# Antibody substitutions against a bacterial nucleotidyltransferase domain

The target, a bacterial polymerase beta nucleotidyltransferase domain-containing protein: MSIEDDLTQTVLAAYPDTQAIYLFGSWGTEDEWPTSDLDMAVLLPPKQAKDVNFWAWMDLAMRLEAIIHKKVDLLNVRQVSTVFQKEVIMADRRIYTGNEYAADEFEMLTLSFYQKLNQERAEILADGLQSGRFYL

The starting antibody Fv: VH: EVQLVQSGAEVKKPGASVKVSCKASGYDIRYYIMHWVRQAPGQGLEWIGGIYPGKGTAVYRRKFQGRVTMTADTSTSTVYMELSSLRSEDTAVYYCARQESVNVILVWGQGTLVTVSS VL: DVQVTQSPSSLSASVGDRVTITCRSSQSALYGDGRNYLSWYLHKPGKAPQLLIYEASTRASGVPDRFSGSGSGTDFTLTISSLQPEDFATYYCMQSGYETWTFGQGTKVEIK

Structure prediction before any mutation:
């Protein structure tokens, strides 16, 4: 049983309705250092994600640390910023899919919001350069 | 297999401090939250606080905030609770207790009697 | 801090009696995962507390069927269907859903 399988089963024991699990950051890549944290994101159903128990989440992170013997940064990924969500998705390391439709929907909506945000920033900048009122 | 062994009984005067130790065996303390609970004579169980030994972070009940400090030494597998500015009301048996999944306690230390008397 | 109140504070009962103890939390113990972070403990003098019920209604391993828990959110009940000689003890509910944990004040079950 792989380490990723052990991590997955541990998440599912705590949150059986998990829709997807992602790895991101440097762990398991050529950029990994011996002291690198494990960056892991858990996609929970929307209602469940909004109402996560403090101690239960901390206990899960500790159980994962016991398996990997490294610090674990555990993200409740529906509840973090769009920029962070995009970074998780762009790492392209979805190690578990419990609900393919929900996971694909989340990823598509996240990329769409990120693209819309970048387009709005580009429009604001372009308007400022064109008008000459950038600060003024 | 999992055991929690606490330091021996203490007798203190009002205004002093006490530091109770809890040595764990059979598991790695970095990965389990440790709680402290006390029972004064004729009273019920009272939760004092909990510590995350792997991160060194602690949470305390409001009435103890400012008087209690919880620490851990992972190299000796020992958790500590220090209570300062002792009063006679602090006379109690103090327990360490390991958190299990679903936020419950199965494993307790044997208890440490702290007596505060003038 | 969350307040937890048990009722009654004590009761007298005979072997074979049905005993009901209630527990009220000032804040809901029910979370989005569908779990109630509310547990029940039995405590006898000179012994460590013993877990009876967790998640409001699930019996811990080795706990006899006569113990049952019910309720959700803020109101919870422990029932002992037929009291046995070994069940005379003090019972505590505990909420563990918030950063600070809270025991109820306890319910002493005494022989009549």

The site was largely helical. Both antibody chains surrounded target W55, with the light chain covering target D51 to F54 and the heavy chain reaching target M58, M62, R63 and E65. Below, antibody residues are labelled heavy or light, and unlabelled residues belong to the target. Numbering is sequential along each chain. All structures and effects described here were predicted computationally and remain unverified by experiment.

## The flanking loops and the D59 edge

Together, heavy Y31N, light G32L and light E99S were predicted to make the antibody bind far worse. Heavy Y31 had rested against E65 and A66, light G32 had hydrogen-bonded to D51 through its backbone, and light E99 had engaged F54 and W55. The variant could not be placed reliably, so the cause remained unclear.

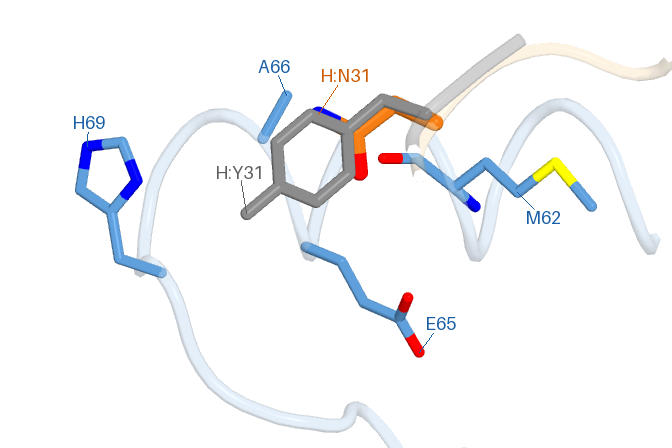
Heavy Y31N, overlaid on the earlier pose near target M62, E65, A66 and H69, with the old side chain gray, the new orange and the target blue. Throughout, dashed lines are the polar contacts of just the one model drawn; some don't hold up in repeat predictions, and the text doesn't count them.

The complex bearing heavy K55R was likely far tighter than the starting one, and this design became the running best. Arginine kept lysine's salt bridge with E65, while also lying against K71 and hydrogen-bonding to the V72 backbone. Heavy I33 gained contact with M58. The benefit may have come from these additions or from removing a poorly suited lysine.

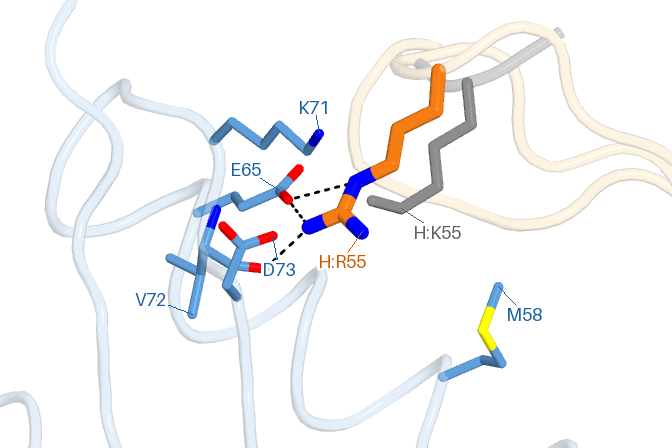
Heavy K55R beside target E65, K71, V72 and D73.

Heavy S101G left the modelled hold on the target about as it was, and was not kept. Serine and glycine each only grazed D59, suggesting that the hydroxyl contributed little.

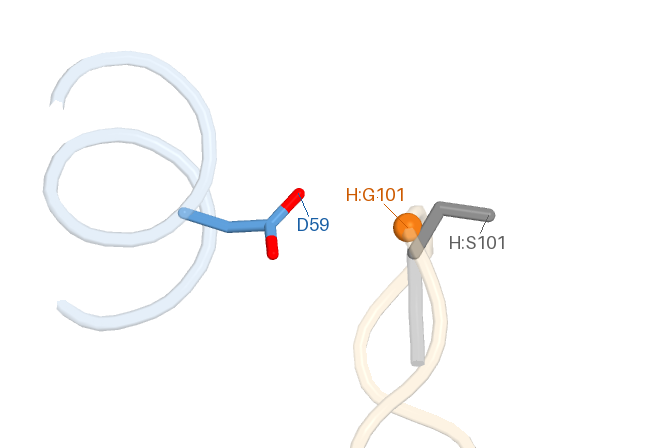
Heavy S101G beside target D59.

The light G32S substitution was roughly neutral for predicted affinity and was set aside. Serine preserved the backbone hydrogen bond to D51, bonded to it through the side chain too, and touched K47 and Q48. These gains may have been offset by losing glycine's backbone freedom.

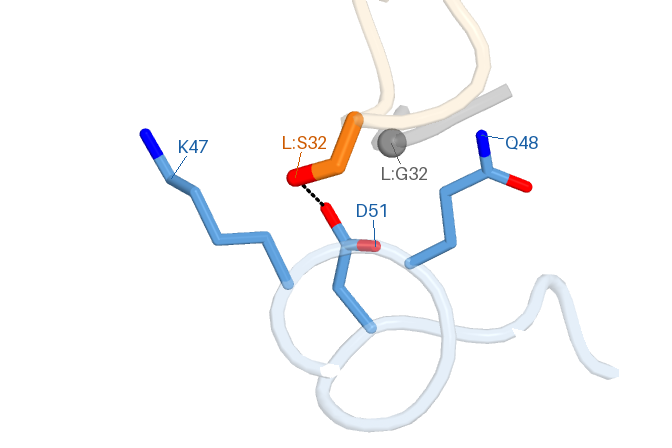
Light G32S near target K47, Q48 and D51.

## From D51 to the W55 patch

Combining heavy I33V, heavy N103K and light Y37N made computed binding far worse. Heavy I33 had covered W55 and M58, heavy N103 had hydrogen-bonded to N53 and the A56 backbone, and light Y37 had lain against N53 and A56. No dependable structure emerged. Shrinking side chains and adding charge here could each have hurt.

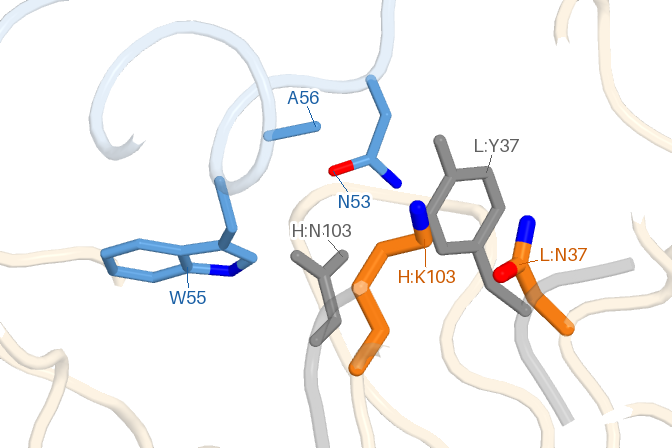
Heavy N103K and light Y37N around target N53, W55 and A56.

With heavy H35W, the complex was likely looser than with the running best. Histidine had sat against W55, whereas tryptophan found no stable partner. Heavy V102 gained packing, but heavy I33 lost M58, heavy V59 lost F54, and heavy N103 lost its bond to N53. The larger ring probably disturbed its neighbours' fit.

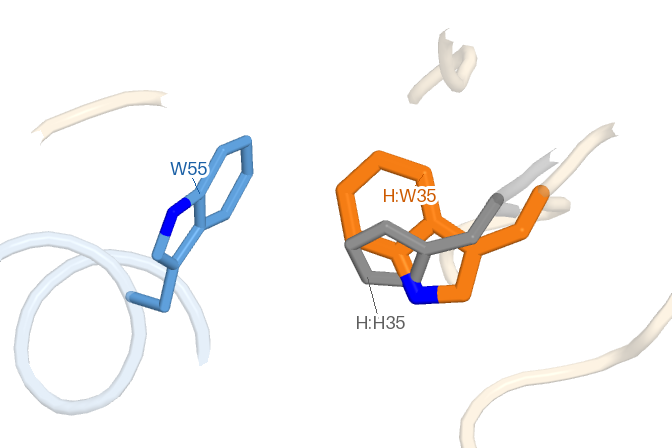
Heavy H35W beside target W55.

Light G32V left the predicted hold looser. Valine retained the backbone bond to D51 and added packing against Q48 and D51, so contacts alone did not explain the loss. A branched, nonpolar side chain may have suited this loop less well than glycine or serine.

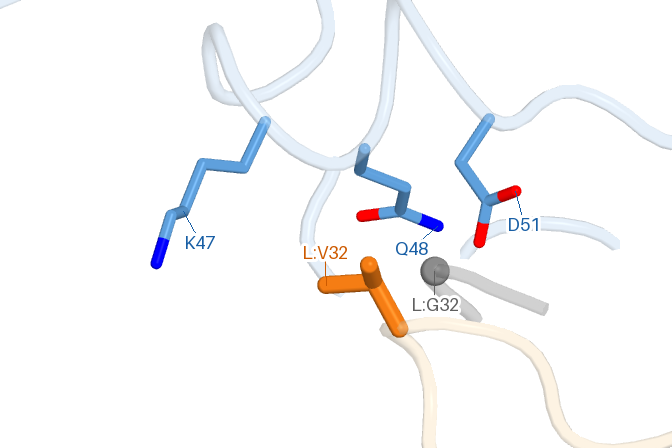
Light G32V near target K47, Q48 and D51.

## The methionines, N53 and E65

The heavy Y52N substitution enhanced predicted affinity and joined heavy K55R in the running best. Tyrosine had touched M58, while asparagine met M58 and M62. The smaller side chain perhaps settled more easily against these flexible methionines.

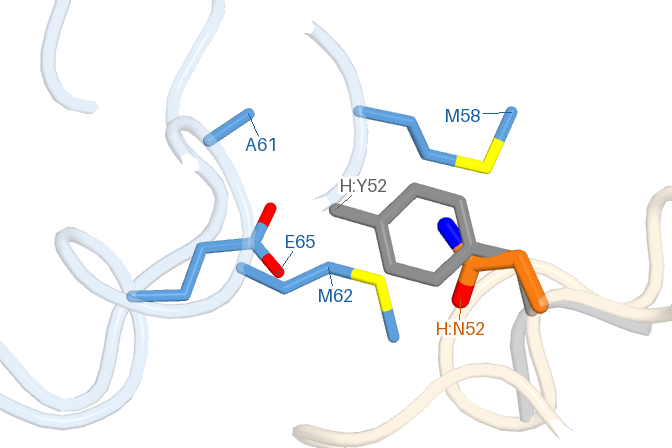
Heavy Y52N among target M58, A61, M62 and E65.

Light S96A was expected to make the antibody bind worse. Serine had only brushed N53, and alanine formed a backbone hydrogen bond to it. However, heavy N103 lost its contacts with N53, W55 and A56. New contacts from heavy V102 and light Y31 apparently did not compensate, suggesting that the hydroxyl had helped organize neighbouring loops.

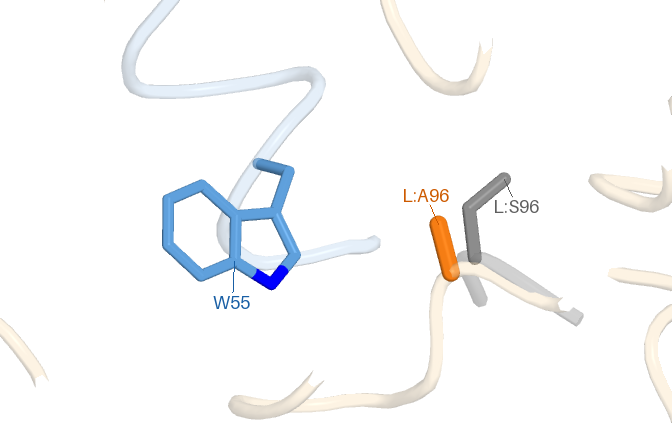
Light S96A near target W55.

The complex bearing heavy R55Q was likely little different from the running best, so arginine stayed. Glutamine only skimmed E65 and K71, giving up the salt bridge and the bond to V72. Those interactions thus seemed dispensable in this background, and the earlier gain could not simply be credited to them.

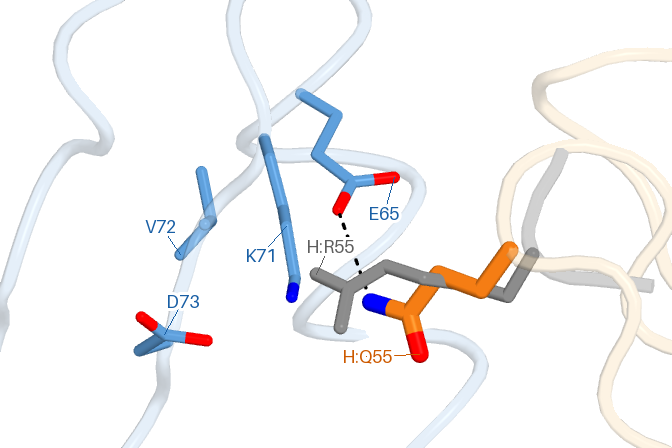
Heavy R55Q beside target E65, K71, V72 and D73.

The heavy N52V, heavy N103Q and light R35Y substitutions jointly reduced modelled affinity. Valine still met M58 and M62, but heavy Q103 lost asparagine's contacts with N53, W55 and A56, and light Y35 lost arginine's hydrogen bond to the A14 backbone. The missing polar contacts were a plausible cause, although no substitution was isolated.

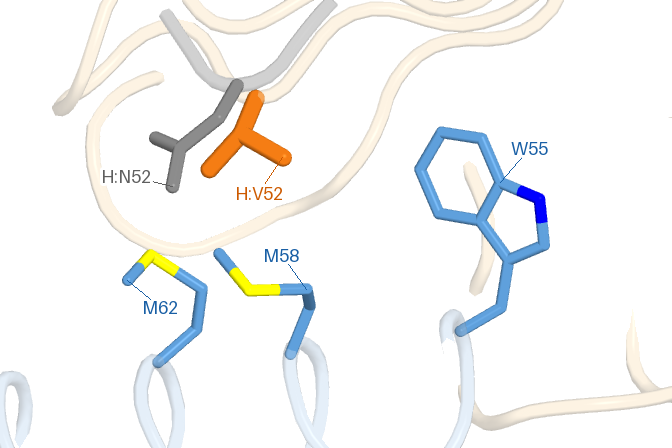
Heavy N52V near target W55, M58 and M62.

## The R63 rim

Heavy Y32V left the computed hold essentially unchanged. Tyrosine's hydrogen bond to R63 disappeared and valine scarcely reached M62, while heavy I33 gained packing against D59.

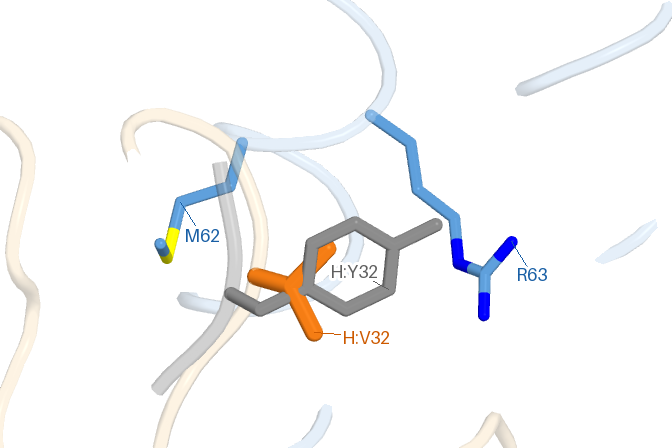
Heavy Y32V beside target M62 and R63.

The heavy Y32L substitution was also about neutral for predicted affinity. Leucine lost the R63 bond and merely brushed D59 and M62, and heavy I33 again met D59. The bond may have been worth little, as is common where water competes. Neither replacement was carried forward.

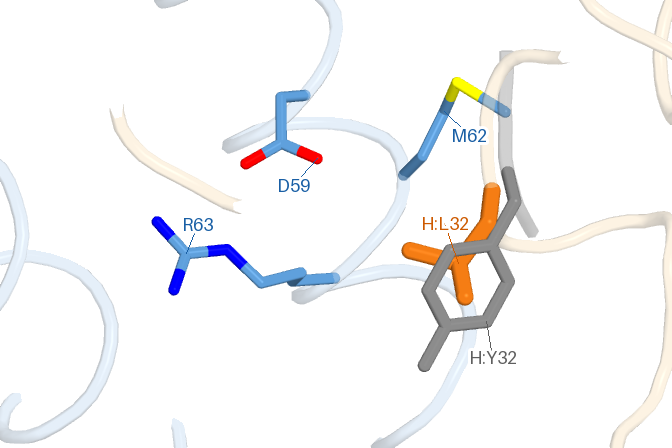
Heavy Y32L near target D59, M62 and R63.

## The CDR1 and CDR3 loops across the site

With light E99Q, the complex was likely about as tight as with the running best, which stayed in place. Glutamine kept glutamate's packing against F54 and its backbone bond to W55, neither of which required a charge. Nearby, heavy Q99 gained a hydrogen bond with W55 as light Y98 lost its own.

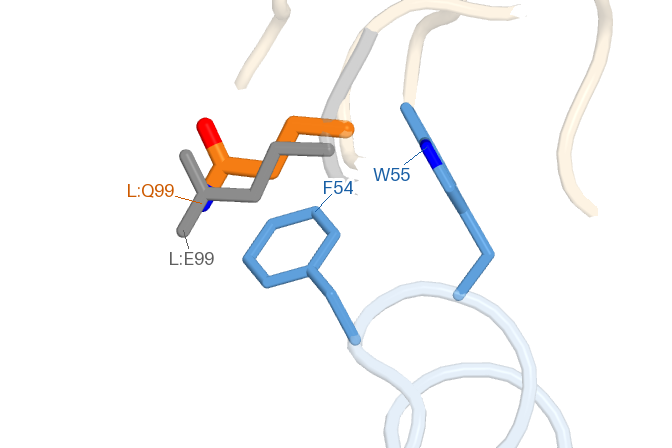
Light E99Q beside target F54 and W55.

Heavy S101G, light Y31F and light W101I together made the antibody bind better in the model, and all entered the running best. Light F31 still lay along D51, V52 and N53, light I101 still met W55, and heavy G101 hardly touched D59. The contacts shifted elsewhere: heavy V102 gained packing and a backbone bond with D59, and heavy Q99 bonded to the W55 backbone, while heavy N103 released N53 and W55 and heavy N52 released M58. A resettled heavy CDR3 may explain the gain. Heavy S101G alone had been neutral earlier, so credit went to the combination.

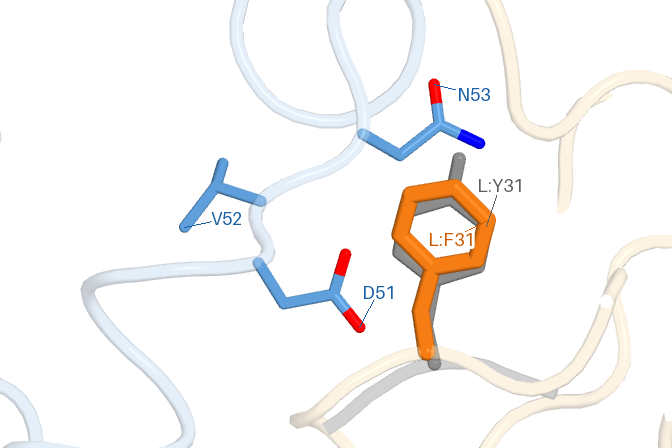
Light Y31F along target D51, V52 and N53.

Heavy Y31F, heavy V102T and light Y37L left the predicted hold looser than that of the running best. Phenylalanine preserved tyrosine's contacts with R63, E65 and A66. Threonine, however, lost valine's grip on D59, leucine kept N53 but not A56, and heavy V104 withdrew from W55 and A56. Weaker central packing probably outweighed the hydrogen bonds regained at N53, though the substitutions' effects could not be separated.

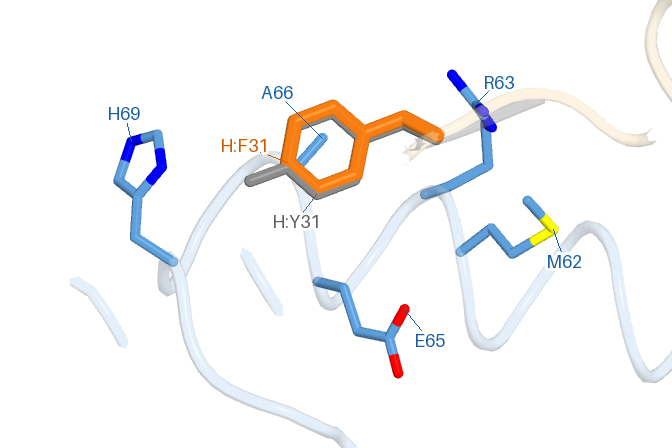
Heavy Y31F near target R63, E65, A66 and H69.

## The whole interface

The best design carried heavy Y52N, heavy K55R, heavy S101G, light Y31F and light W101I. Its interface was confidently modelled, and it was predicted to bind far better than the start.

Its sequence: VH: EVQLVQSGAEVKKPGASVKVSCKASGYDIRYYIMHWVRQAPGQGLEWIGGINPGRGTAVYRRKFQGRVTMTADTSTSTVYMELSSLRSEDTAVYYCARQEGVNVILVWGQGTLVTVSS VL: DVQVTQSPSSLSASVGDRVTITCRSSQSALFGDGRNYLSWYLHKPGKAPQLLIYEASTRASGVPDRFSGSGSGTDFTLTISSLQPEDFATYYCMQSGYETITFGQGTKVEIK

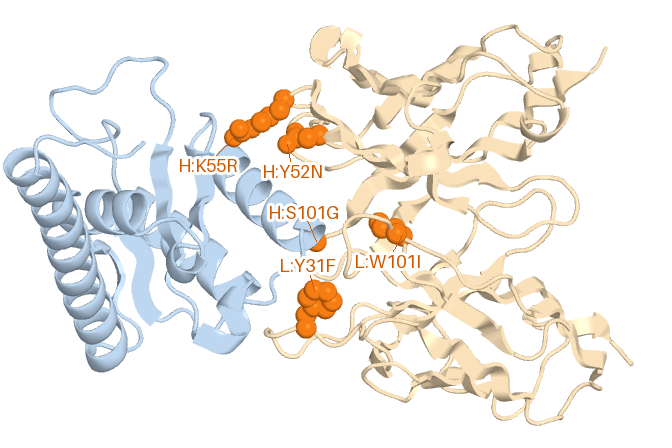
The final complex, with the target pale blue, the antibody pale orange and side chains that differ from the start as orange spheres.

The predictions favored a mostly nonpolar enclosure for target W55, built from heavy I33, heavy H35, heavy V59, heavy V104 and light I101. Beside it, the best design placed the aromatic rings of light F31 and light Y37 against N53, and heavy V102 against D59. Compact asparagine was preferred to tyrosine at heavy 52, by the methionines, and arginine to lysine at heavy 55, where glutamine served about as well as arginine.

Heavy 32 tolerated aliphatic side chains, and light 99 did not need its charge. Light 32, whose backbone met D51, fared best as glycine or serine. The predictions argued against valine there, tryptophan at heavy 35 and alanine at light 96, and, less certainly, against combinations that shrank light Y37 or lengthened heavy N103.